Designing a minibinder against a bacterial metallophosphoesterase

A histidine is the most distinctive residue at this site. It sits in a short loop of the target, just after a helix rich in leucine and isoleucine, with an arginine from another helix close by. A binder here has to suit greasy, polar and charged ground at once. The target is a metallophosphoesterase from a Clostridiales bacterium, possibly only one domain of it, and the binder is a 70-residue minibinder. Structures and binding changes alike come from a computer model judging predicted interfaces; nothing was measured, and whether any design really binds is unknown.

Target sequence: MGHRIKRILRLLENGIHLPPQLLASEEFKVLHISDTPSAIYGAVTGMMERLRPDLIVHTGDLADDIKLGENPGYLDQYRRTAGPFLESLTLGAPRFVMVPGNHDFVPFVESIVPAGSVVSPGSIIKAGEEDIGVAHTLSDLPDGVRFNLYGHNFDVPVQERGTVFLNGVASINIILLPSGEVFRLPYPYGTNRHRKYKENPPTLI

Starting binder sequence: MSNLSEADARKAIRAPLVAFLDENPDTSVKAYLRINPDDPDDFSFNPPSDEGVDRDDLLALIDRIDEALQ

The predicted pose of the binder on its target:
């Protein structure tokens, strides 16, 4: 399929609804996404331009439809697919942070993003006055933070009291600071099917 | 290559998409289109990857959108 056709199909994919309360807010905005199939890149890019986040956090697997960790022969496709998206992420906010997943090629990511954007699993990053834990998987998240951001699958924490766990596979997550208000927005319809799970989880639209 | 941002390009294609559907009421692409009349950013076309849509209908839609972006 040609580049013209692929671009138009990307633009036609369903969008991401931003509540008016969120758009009207002047608070510091943390945008969290994870395990992003290339089919939604256009919707995410368009959403970032409307939202204008202050920090974007990606918790791994940039081109989740490629499953690069299981298909290393698709590295060139990964570069062509994830590269423009990474550029959009770095331009979408003053600050971008990524925790690599099992389907990412870190040397390529580091060739595109600003130094220090790629952090290790279990890292704690500063956003406003808050410490935010980041990892690709739930089990790698740190203790002692108010917000923990992860992805990879639909695992849920055993206990959630006092700590906010945000799964970037389940929803597009936005944190407003200093209020600490959290928005969990649905991904575009069909996103999970594009992630190519053996058994597709239900998608809420 | 368009001078429009992806967001501006996506906004620009909604009206031509609606017009295309009005002009082609029996098009097979309609089965995979979702348009929310209350949110101009909430529309989508998500056909199955294994060919759930007629190729001529798909190309007609793509050509109409391509014209609108130029």
């Amino acid at each position: 399929m040609g580049h013209r056709i692929k671009r138009i199909l990307r633009l036609l994919e369903n969008g991401i609804h931003l509540p008016p309360q969120l758009l009207a807010s002047e608070e510091f905005k943390v945008l969290h996404i994870s395990d992003t199939p290339s089919a939604i890149y256009g919707a995410v890019t368009g959403m970032m331009e409307r939202l204008r986040p202050d920090l974007i956090v990606h918790t791994g697997d940039l081109a989740d439809d490629i499953k690069l960790g299981e298909n290393p022969g698709y590295l060139d496709q990964y570069r062509r697919t994830a590269g423009p998206f990474l550029e959009s992420l770095t331009l979408g906010a003053p600050r971008f942070v990524m925790v690599p997943g099992n389907h990412d090629f870190v040397p390529f990511v580091e060739s595109i993003v600003p130094a220090g954007s790629v952090v290790s699993p279990g890292s704690i990053i500063k956003a406003g006055e808050e410490d935010i834990g980041v990892a690709h998987t739930l089990s790698d998240l740190p203790d002692g933070v108010r917000f923990n951001l992860y992805g990879h699958n639909f695992d849920v924490p055993v206990q959630e009291r006092g700590t906010v766990f945000l799964n970037g596979v389940a929803s597009i997550n936005i944190i407003l600071l200093p209020s600490g208000e959290v928005f969990r927005l649905p991904y575009p319809y069909g996103t999970n099917r594009h992630r190519k799970y053996k058994e597709n989880p239900p998608t809420l639209i | 290559m368009s001078n429009l941002s992806e967001a501006d390009a996506r906004k620009a294609i909604r009206a031509p998409l609606v017009a295309f559907l009005d002009e082609n009421p029996d098009t097979s692409v309609k089965a995979y289109l979702r348009i929310n009349p209350d949110d101009p950013d909430d529309f989508s076309f998500n056909p199955p990857s294994d060919e759930g849509v007629d190729r001529d209908d798909l190309l007609a839609l793509i050509d109409r959108i391509d014209e609108a972006l130029q």

The histidine is His17. The helix before it carries Ile5, Ile8, Leu9, Leu11 and Leu12, and the arginine is Arg50. The starting binder was the first template, and the model could not place it on the target with any certainty, so it offered no reliable contacts. Each trial changed the current template, and a mutation was carried forward only if the predicted result improved.

Trial 1. Computed for alanine in place of Asp22, late in the binder's first helix: weaker binding to the target. The template stayed as it was. The mutation removed a negative charge, but neither version had a dependable placement, so the contacts cannot explain the loss.

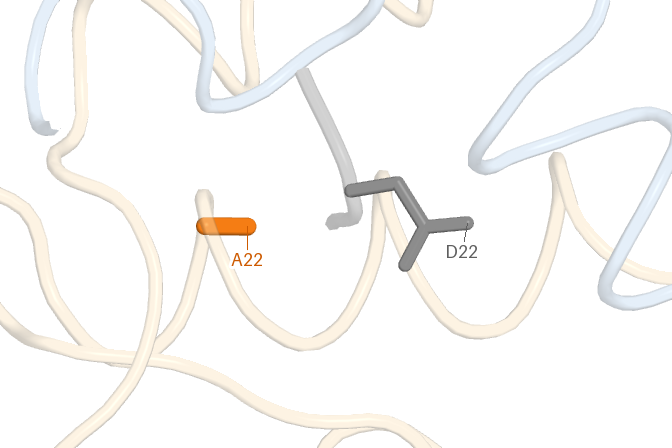
Alanine in place of the binder's Asp22, with the old side chain gray, the new one orange and target residues blue; no target residue is close enough to be drawn. These views use one predicted model apiece and draw its polar contacts as dashes; the text follows the consensus of the predictions, so the two can differ.

Trial 2. Adding serine in place of Leu69, near the end of the binder's third helix, was predicted to make binding weaker, and it was not kept. A large greasy side chain became a small polar one. That may have cost the binder some internal packing, though this is an inference, since no target contact was resolved before or after.

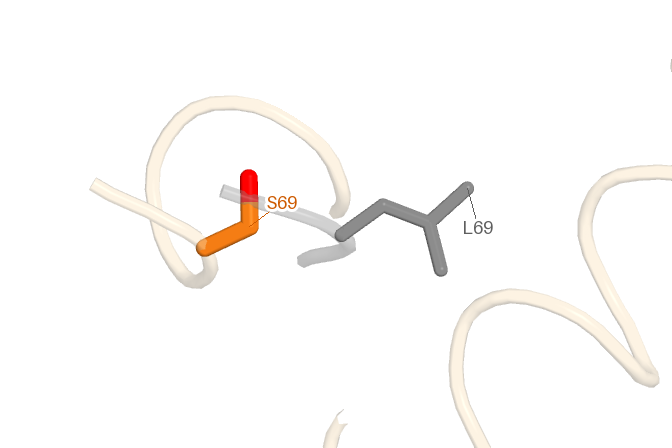
Serine in place of the binder's Leu69; no target residue is close enough to be drawn.

Trial 3. Four mutations came together: histidine in place of Ser5 and tryptophan in place of Pro47, both in loops, and asparagine in place of Ile62 and valine in place of Leu69, both in helix 3. Predicted binding after them was weaker, and the template stood. Asparagine is a polar stand-in for a greasy isoleucine, which may have hurt, but the four cannot be separated and none had a settled contact.

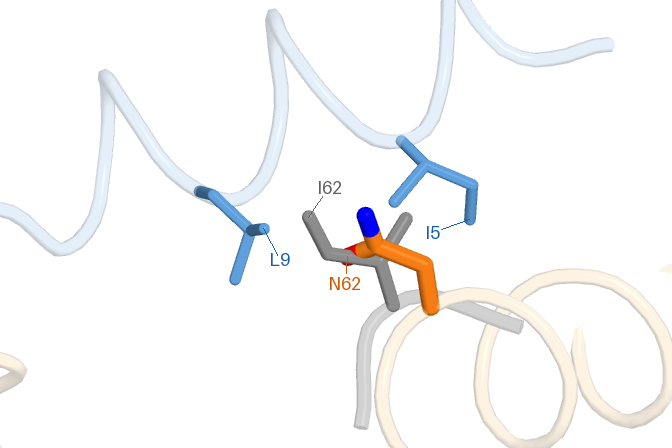
Asparagine in place of the binder's Ile62, near the target's Ile5 and Leu9.

Trial 4. Alanine in place of Ser5, aspartate in place of Glu6, leucine in place of Ile13 and glutamine in place of Asn46 were predicted, as a set, to reduce affinity for the target. All four were dropped. Positions 6 and 13 lie in helix 1, the other two in loops. These are mild swaps that largely keep charge or character, and with no reliable placement the loss goes unexplained.

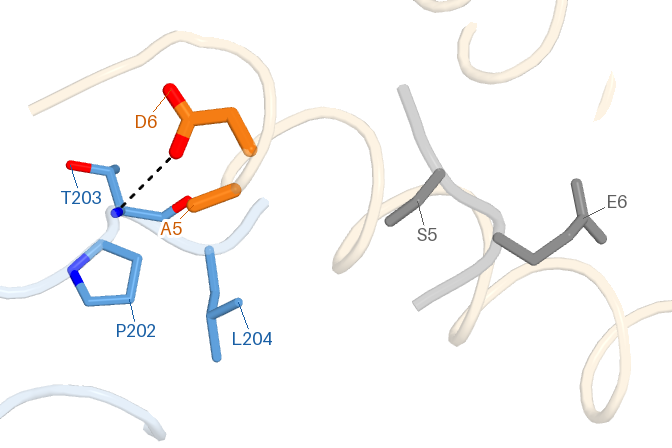
Aspartate in place of Glu6 and alanine in place of Ser5 on the binder, near the target's Pro202, Thr203 and Leu204.

Trial 5. Put simply, asparagine in place of Ala7, in helix 1, was predicted to make this binder stick to the target less tightly. The template was unchanged. Asparagine is bulkier and more polar than alanine, and generally less at home in a helix, which may be the reason. No contact with the target was resolved for either residue.

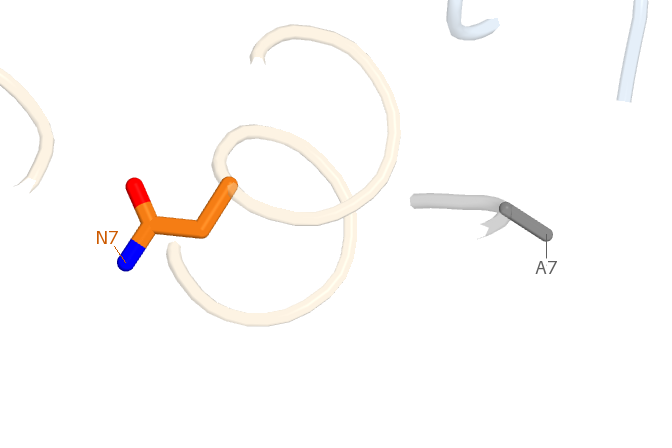
Asparagine in place of the binder's Ala7; no target residue is close enough to be drawn.

Trial 6. My read on alanine in place of Leu69, from the model: probably a loss in affinity. The leucine stayed. Alanine is greasy but much smaller, so lost bulk is a fair guess, and it would also fit the serine result at this position. Again, there were no firm contacts to compare.

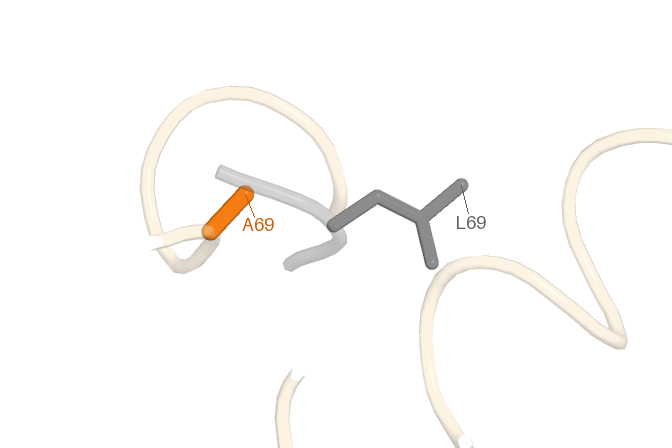
Alanine in place of the binder's Leu69; no target residue is close enough to be drawn.

Trial 7. Computed for aspartate in place of Ser44, in the binder's second strand: essentially unaltered binding to the target. It was not carried forward. The mutation added a negative charge, yet the prediction hardly moved, and the uncertain placement gives no clue why.

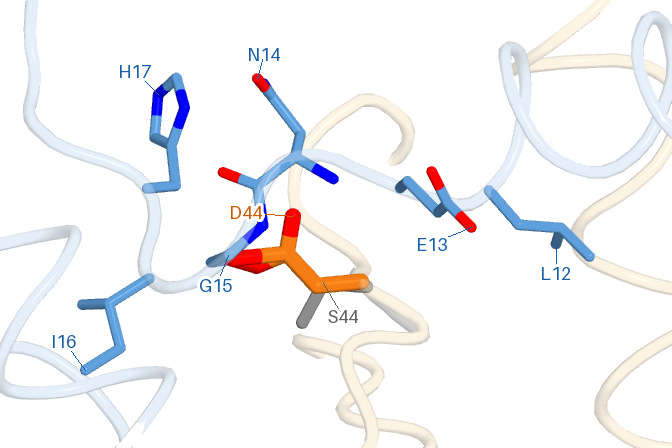
Aspartate in place of the binder's Ser44, near the target's Leu12, Glu13, Asn14, Gly15, Ile16 and His17.

Trial 8. Adding isoleucine in place of Asn46, in a loop, was predicted to make binding weaker, so the asparagine stayed. The swap gave up a side chain that can hydrogen-bond for one that cannot. That may matter, though no such bond could be seen in the template.

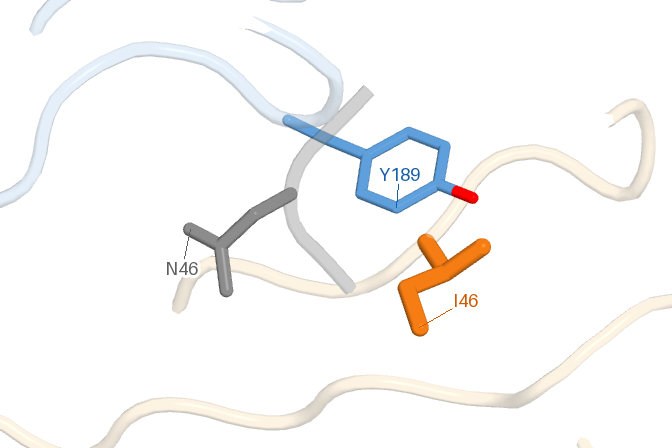
Isoleucine in place of the binder's Asn46, near the target's Tyr189.

Trial 9. Serine in place of Ala7, lysine in place of Arg10, lysine in place of Leu58 and glutamate in place of Asp66 were tried together, all in helices. Predicted binding was weaker, and none was kept. Lysine for Leu58 is the sharpest change, a charge where there was grease, but nothing here isolates its effect.

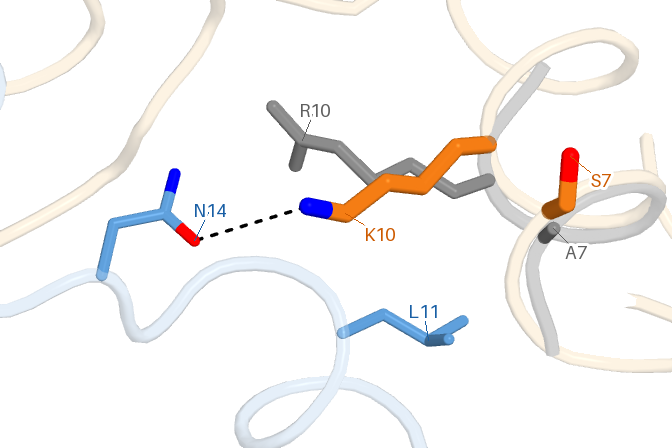
Lysine in place of Arg10 and serine in place of Ala7 on the binder, near the target's Leu11 and Asn14.

Trial 10. Alanine in place of Glu6, lysine in place of Arg10, tryptophan in place of Phe43 and valine in place of Ile62 together reduced predicted affinity for the target. The template held. Positions 6 and 10 are in helix 1, 43 in strand 2 and 62 in helix 3. With no trustworthy contacts on either side, the loss can't be pinned to any of them.

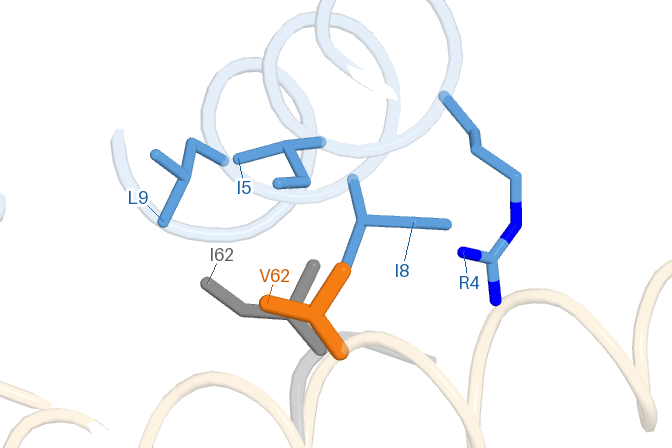
Valine in place of the binder's Ile62, near the target's Arg4, Ile5, Ile8 and Leu9.

Trial 11. Tryptophan in place of Glu6, phenylalanine in place of Arg14, asparagine in place of Asp42 and glutamate in place of Arg55 went in together. Put simply, they were predicted to make this binder stick to the target far more tightly, and all four were carried forward. Trp6 now lay against the target's Asn14, Gly42 and Ala43. Asn42 rested on His17, Leu18 and Arg50 and hydrogen-bonded to the backbone of Leu18. Phe14 and Glu55 made no lasting target contact. The broad aromatic face of Trp6 plausibly helped, but credit belongs to the set.

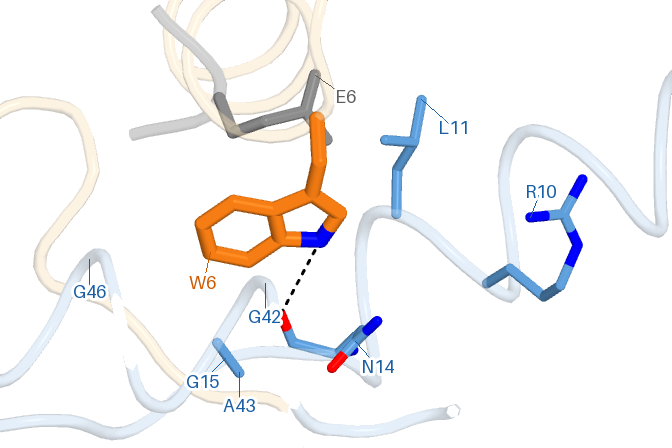
Tryptophan in place of the binder's Glu6, near the target's Arg10, Leu11, Asn14, Gly15, Gly42, Ala43 and Gly46.

Trial 12. This trial put glutamate in place of Trp6, aspartate in place of Asn42, aspartate in place of Ser44 and isoleucine in place of Asn46. My read from the model: probably a large loss in affinity. The template kept its residues. Besides the contacts of Trp6 and Asn42, it had Ser44 against Ile16 and His17, and Asn46 hydrogen-bonded to the backbone of Tyr187. The variant had no dependable placement, so all of these were lost. Three of the changes put in negative charge, which may have suited the site poorly, but the four were not separated.

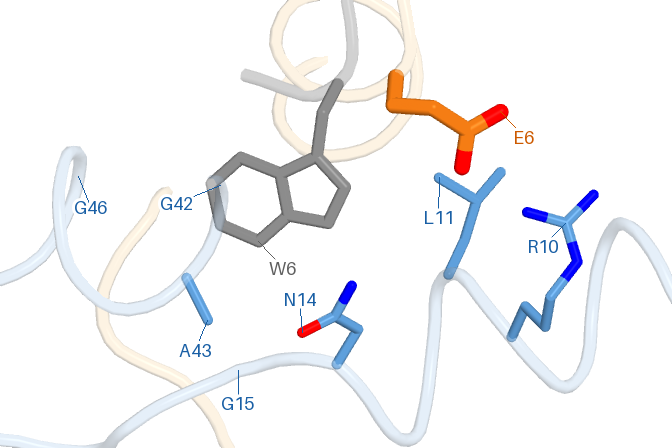
Glutamate in place of the binder's Trp6, near the target's Arg10, Leu11, Asn14, Gly15, Gly42, Ala43 and Gly46.

Trial 13. Computed for glutamine in place of the binder's Arg10: weaker binding to the target. The arginine stayed. It had rested on the target's Leu11 and hydrogen-bonded to that residue's backbone. Glutamine kept the bond and added one to the backbone of Asn14, but no longer lay against Leu11. Elsewhere, the binder's Asn36 gained contact with His17, and Phe43 with Gly15 and, backbone to backbone, Ile16. The shorter, uncharged side chain may have given up more than these gains returned.

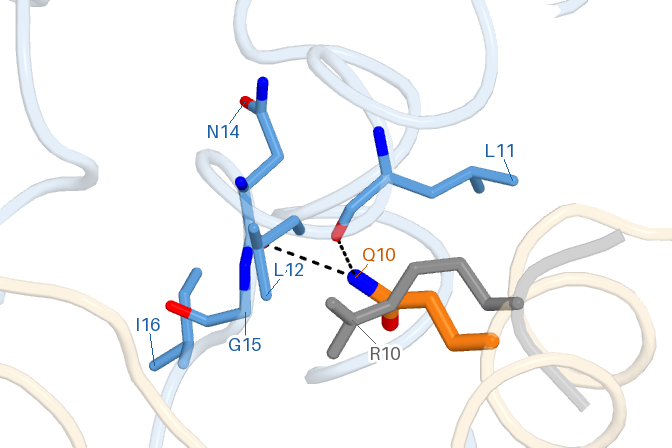
Glutamine in place of the binder's Arg10, near the target's Leu11, Leu12, Asn14, Gly15 and Ile16.

Trial 14. Adding valine in place of Phe43, lysine in place of Ser44, tryptophan in place of Pro47 and phenylalanine in place of Ser49 was predicted to make binding far weaker, and none was kept. In the template, Phe43 sat against Leu12, Ser44 against Ile16 and His17, and Pro47 against Tyr189, which Ser49 only grazed. The variant lost its reliable placement. Three of the newcomers are much bulkier than what they replaced, so crowding is a possible cause.

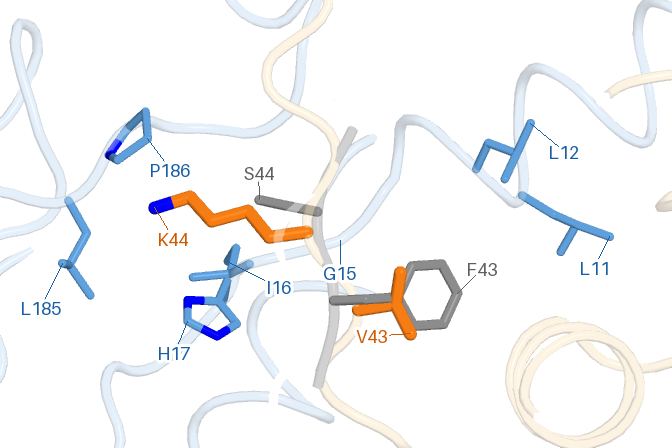
Lysine in place of Ser44 and valine in place of Phe43 on the binder, near the target's Leu11, Leu12, Gly15, Ile16, His17, Leu185 and Pro186.

Trial 15. Predicted binding after serine in place of Asp39, in a loop, was stronger, and Ser39 joined the template. Both residues made only glancing contact with the target's Arg50. Giving up a negative charge beside an arginine would not obviously help, so the contacts leave this gain unexplained.

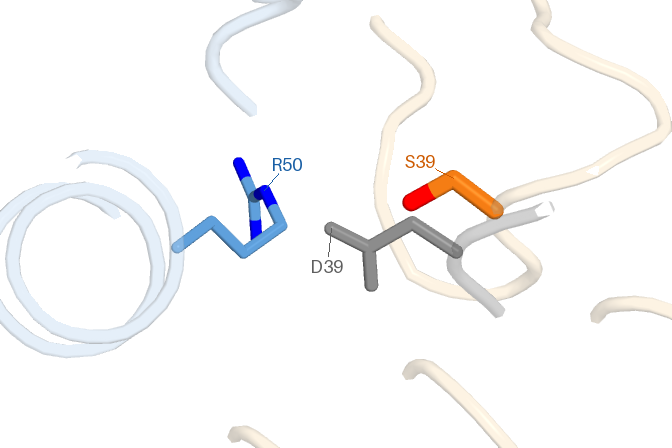
Serine in place of the binder's Asp39, near the target's Arg50.

Trial 16. Proline in place of Ala9, leucine in place of Phe43, isoleucine in place of Leu59 and proline in place of Leu61 together greatly reduced predicted affinity for the target. The template was kept. Ala9 had rested on Leu11 and Leu61 on Leu12, while Phe43 and Leu59 made only light contact. No reliable placement survived. Proline tends to break helices, and two went into helices here, a likely though unisolated cause.

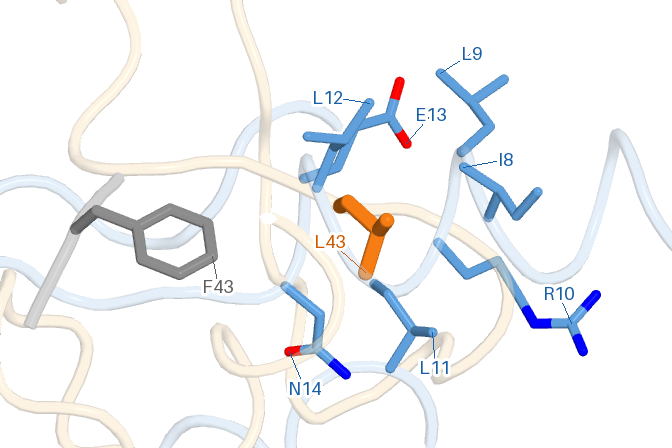
Leucine in place of the binder's Phe43, near the target's Ile8, Leu9, Arg10, Leu11, Leu12, Glu13 and Asn14.

Trial 17. Aspartate in place of Ala9, serine in place of Ile13, arginine in place of Phe45 and methionine in place of Leu61 were combined. Put simply, they were predicted to make this binder stick to the target far less tightly, and all were dropped. Ala9 and Ile13 had sat against Leu11, Ile13 and Leu61 against Leu12, and Phe45 against Leu12 and Glu13. Those contacts were lost with the placement. Three greasy residues had turned polar or charged beside leucines, a probable reason.

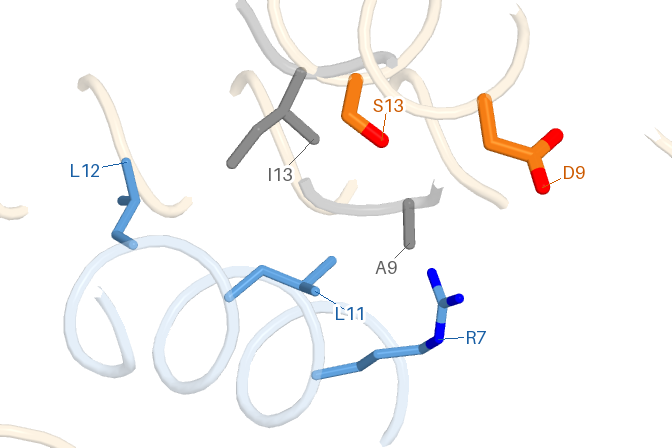
Serine in place of Ile13 and aspartate in place of Ala9 on the binder, near the target's Arg7, Leu11 and Leu12.

Trial 18. My read on glutamate in place of the binder's Arg10, from the model: probably a large loss in affinity. The arginine stayed. It had lain along the target's Leu11 and hydrogen-bonded to the backbone of Leu11 and Leu12. With glutamate, no dependable placement remained. The reversed charge and shorter side chain are the likely trouble.

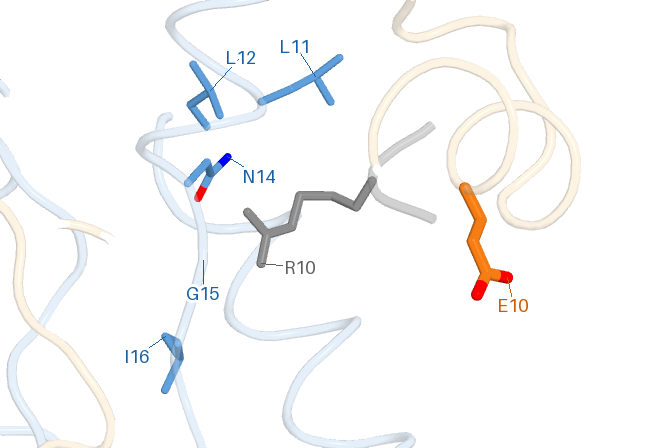
Glutamate in place of the binder's Arg10, near the target's Leu11, Leu12, Asn14, Gly15 and Ile16.

The best design overall was the template from trial 15, with Trp6, Phe14, Ser39, Asn42 and Glu55. It was predicted to bind far better than the start.

Final binder sequence: MSNLSWADARKAIFAPLVAFLDENPDTSVKAYLRINPDSPDNFSFNPPSDEGVDEDDLLALIDRIDEALQ

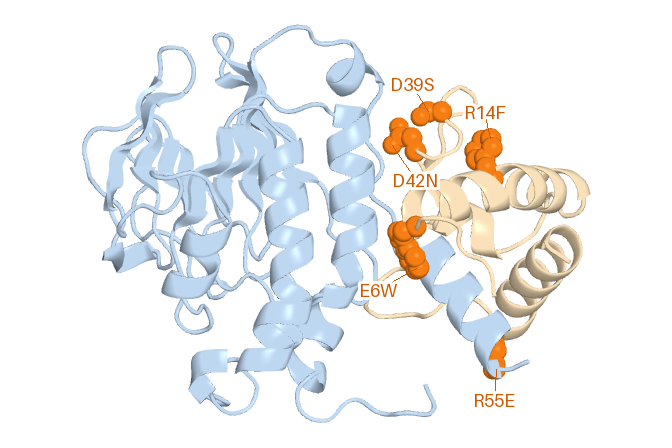
The whole final complex, target pale blue and binder pale orange, with side chains that differ from the start as orange spheres.

What does this target want from a binder? The predictions favor greasy side chains against its first helix: Ala9 and Ile13 from the binder's helix 1, Leu58, Leu61, Ile62 and Ile65 from its helix 3, and Phe45 from its second strand. Polar, charged or helix-breaking replacements there are best avoided, though they were tested only in groups.

Binder position 10 has the clearest lesson. Arginine is favored, since glutamine and glutamate each lost on their own, and lysine lost in two groups. At position 6, a broad aromatic such as tryptophan looks suitable, and at position 42 asparagine, which reaches Leu18 and Arg50. Both arrived in a group, so their separate worth is unproven.

Around the loop, the predictions favor modest polar residues: Asn36 bonding to His17, small Ser44 beside it, and Asn46 bonding to the backbone of Tyr187. Isoleucine at 46 lost on its own. Acidic residues have a place where they meet an arginine, as Asp41 does with Arg50 and Asp66 with Arg4. Serine at 39 is favored too, for reasons the contacts do not show. Leu69 is also worth keeping, although it has no listed contact with the target.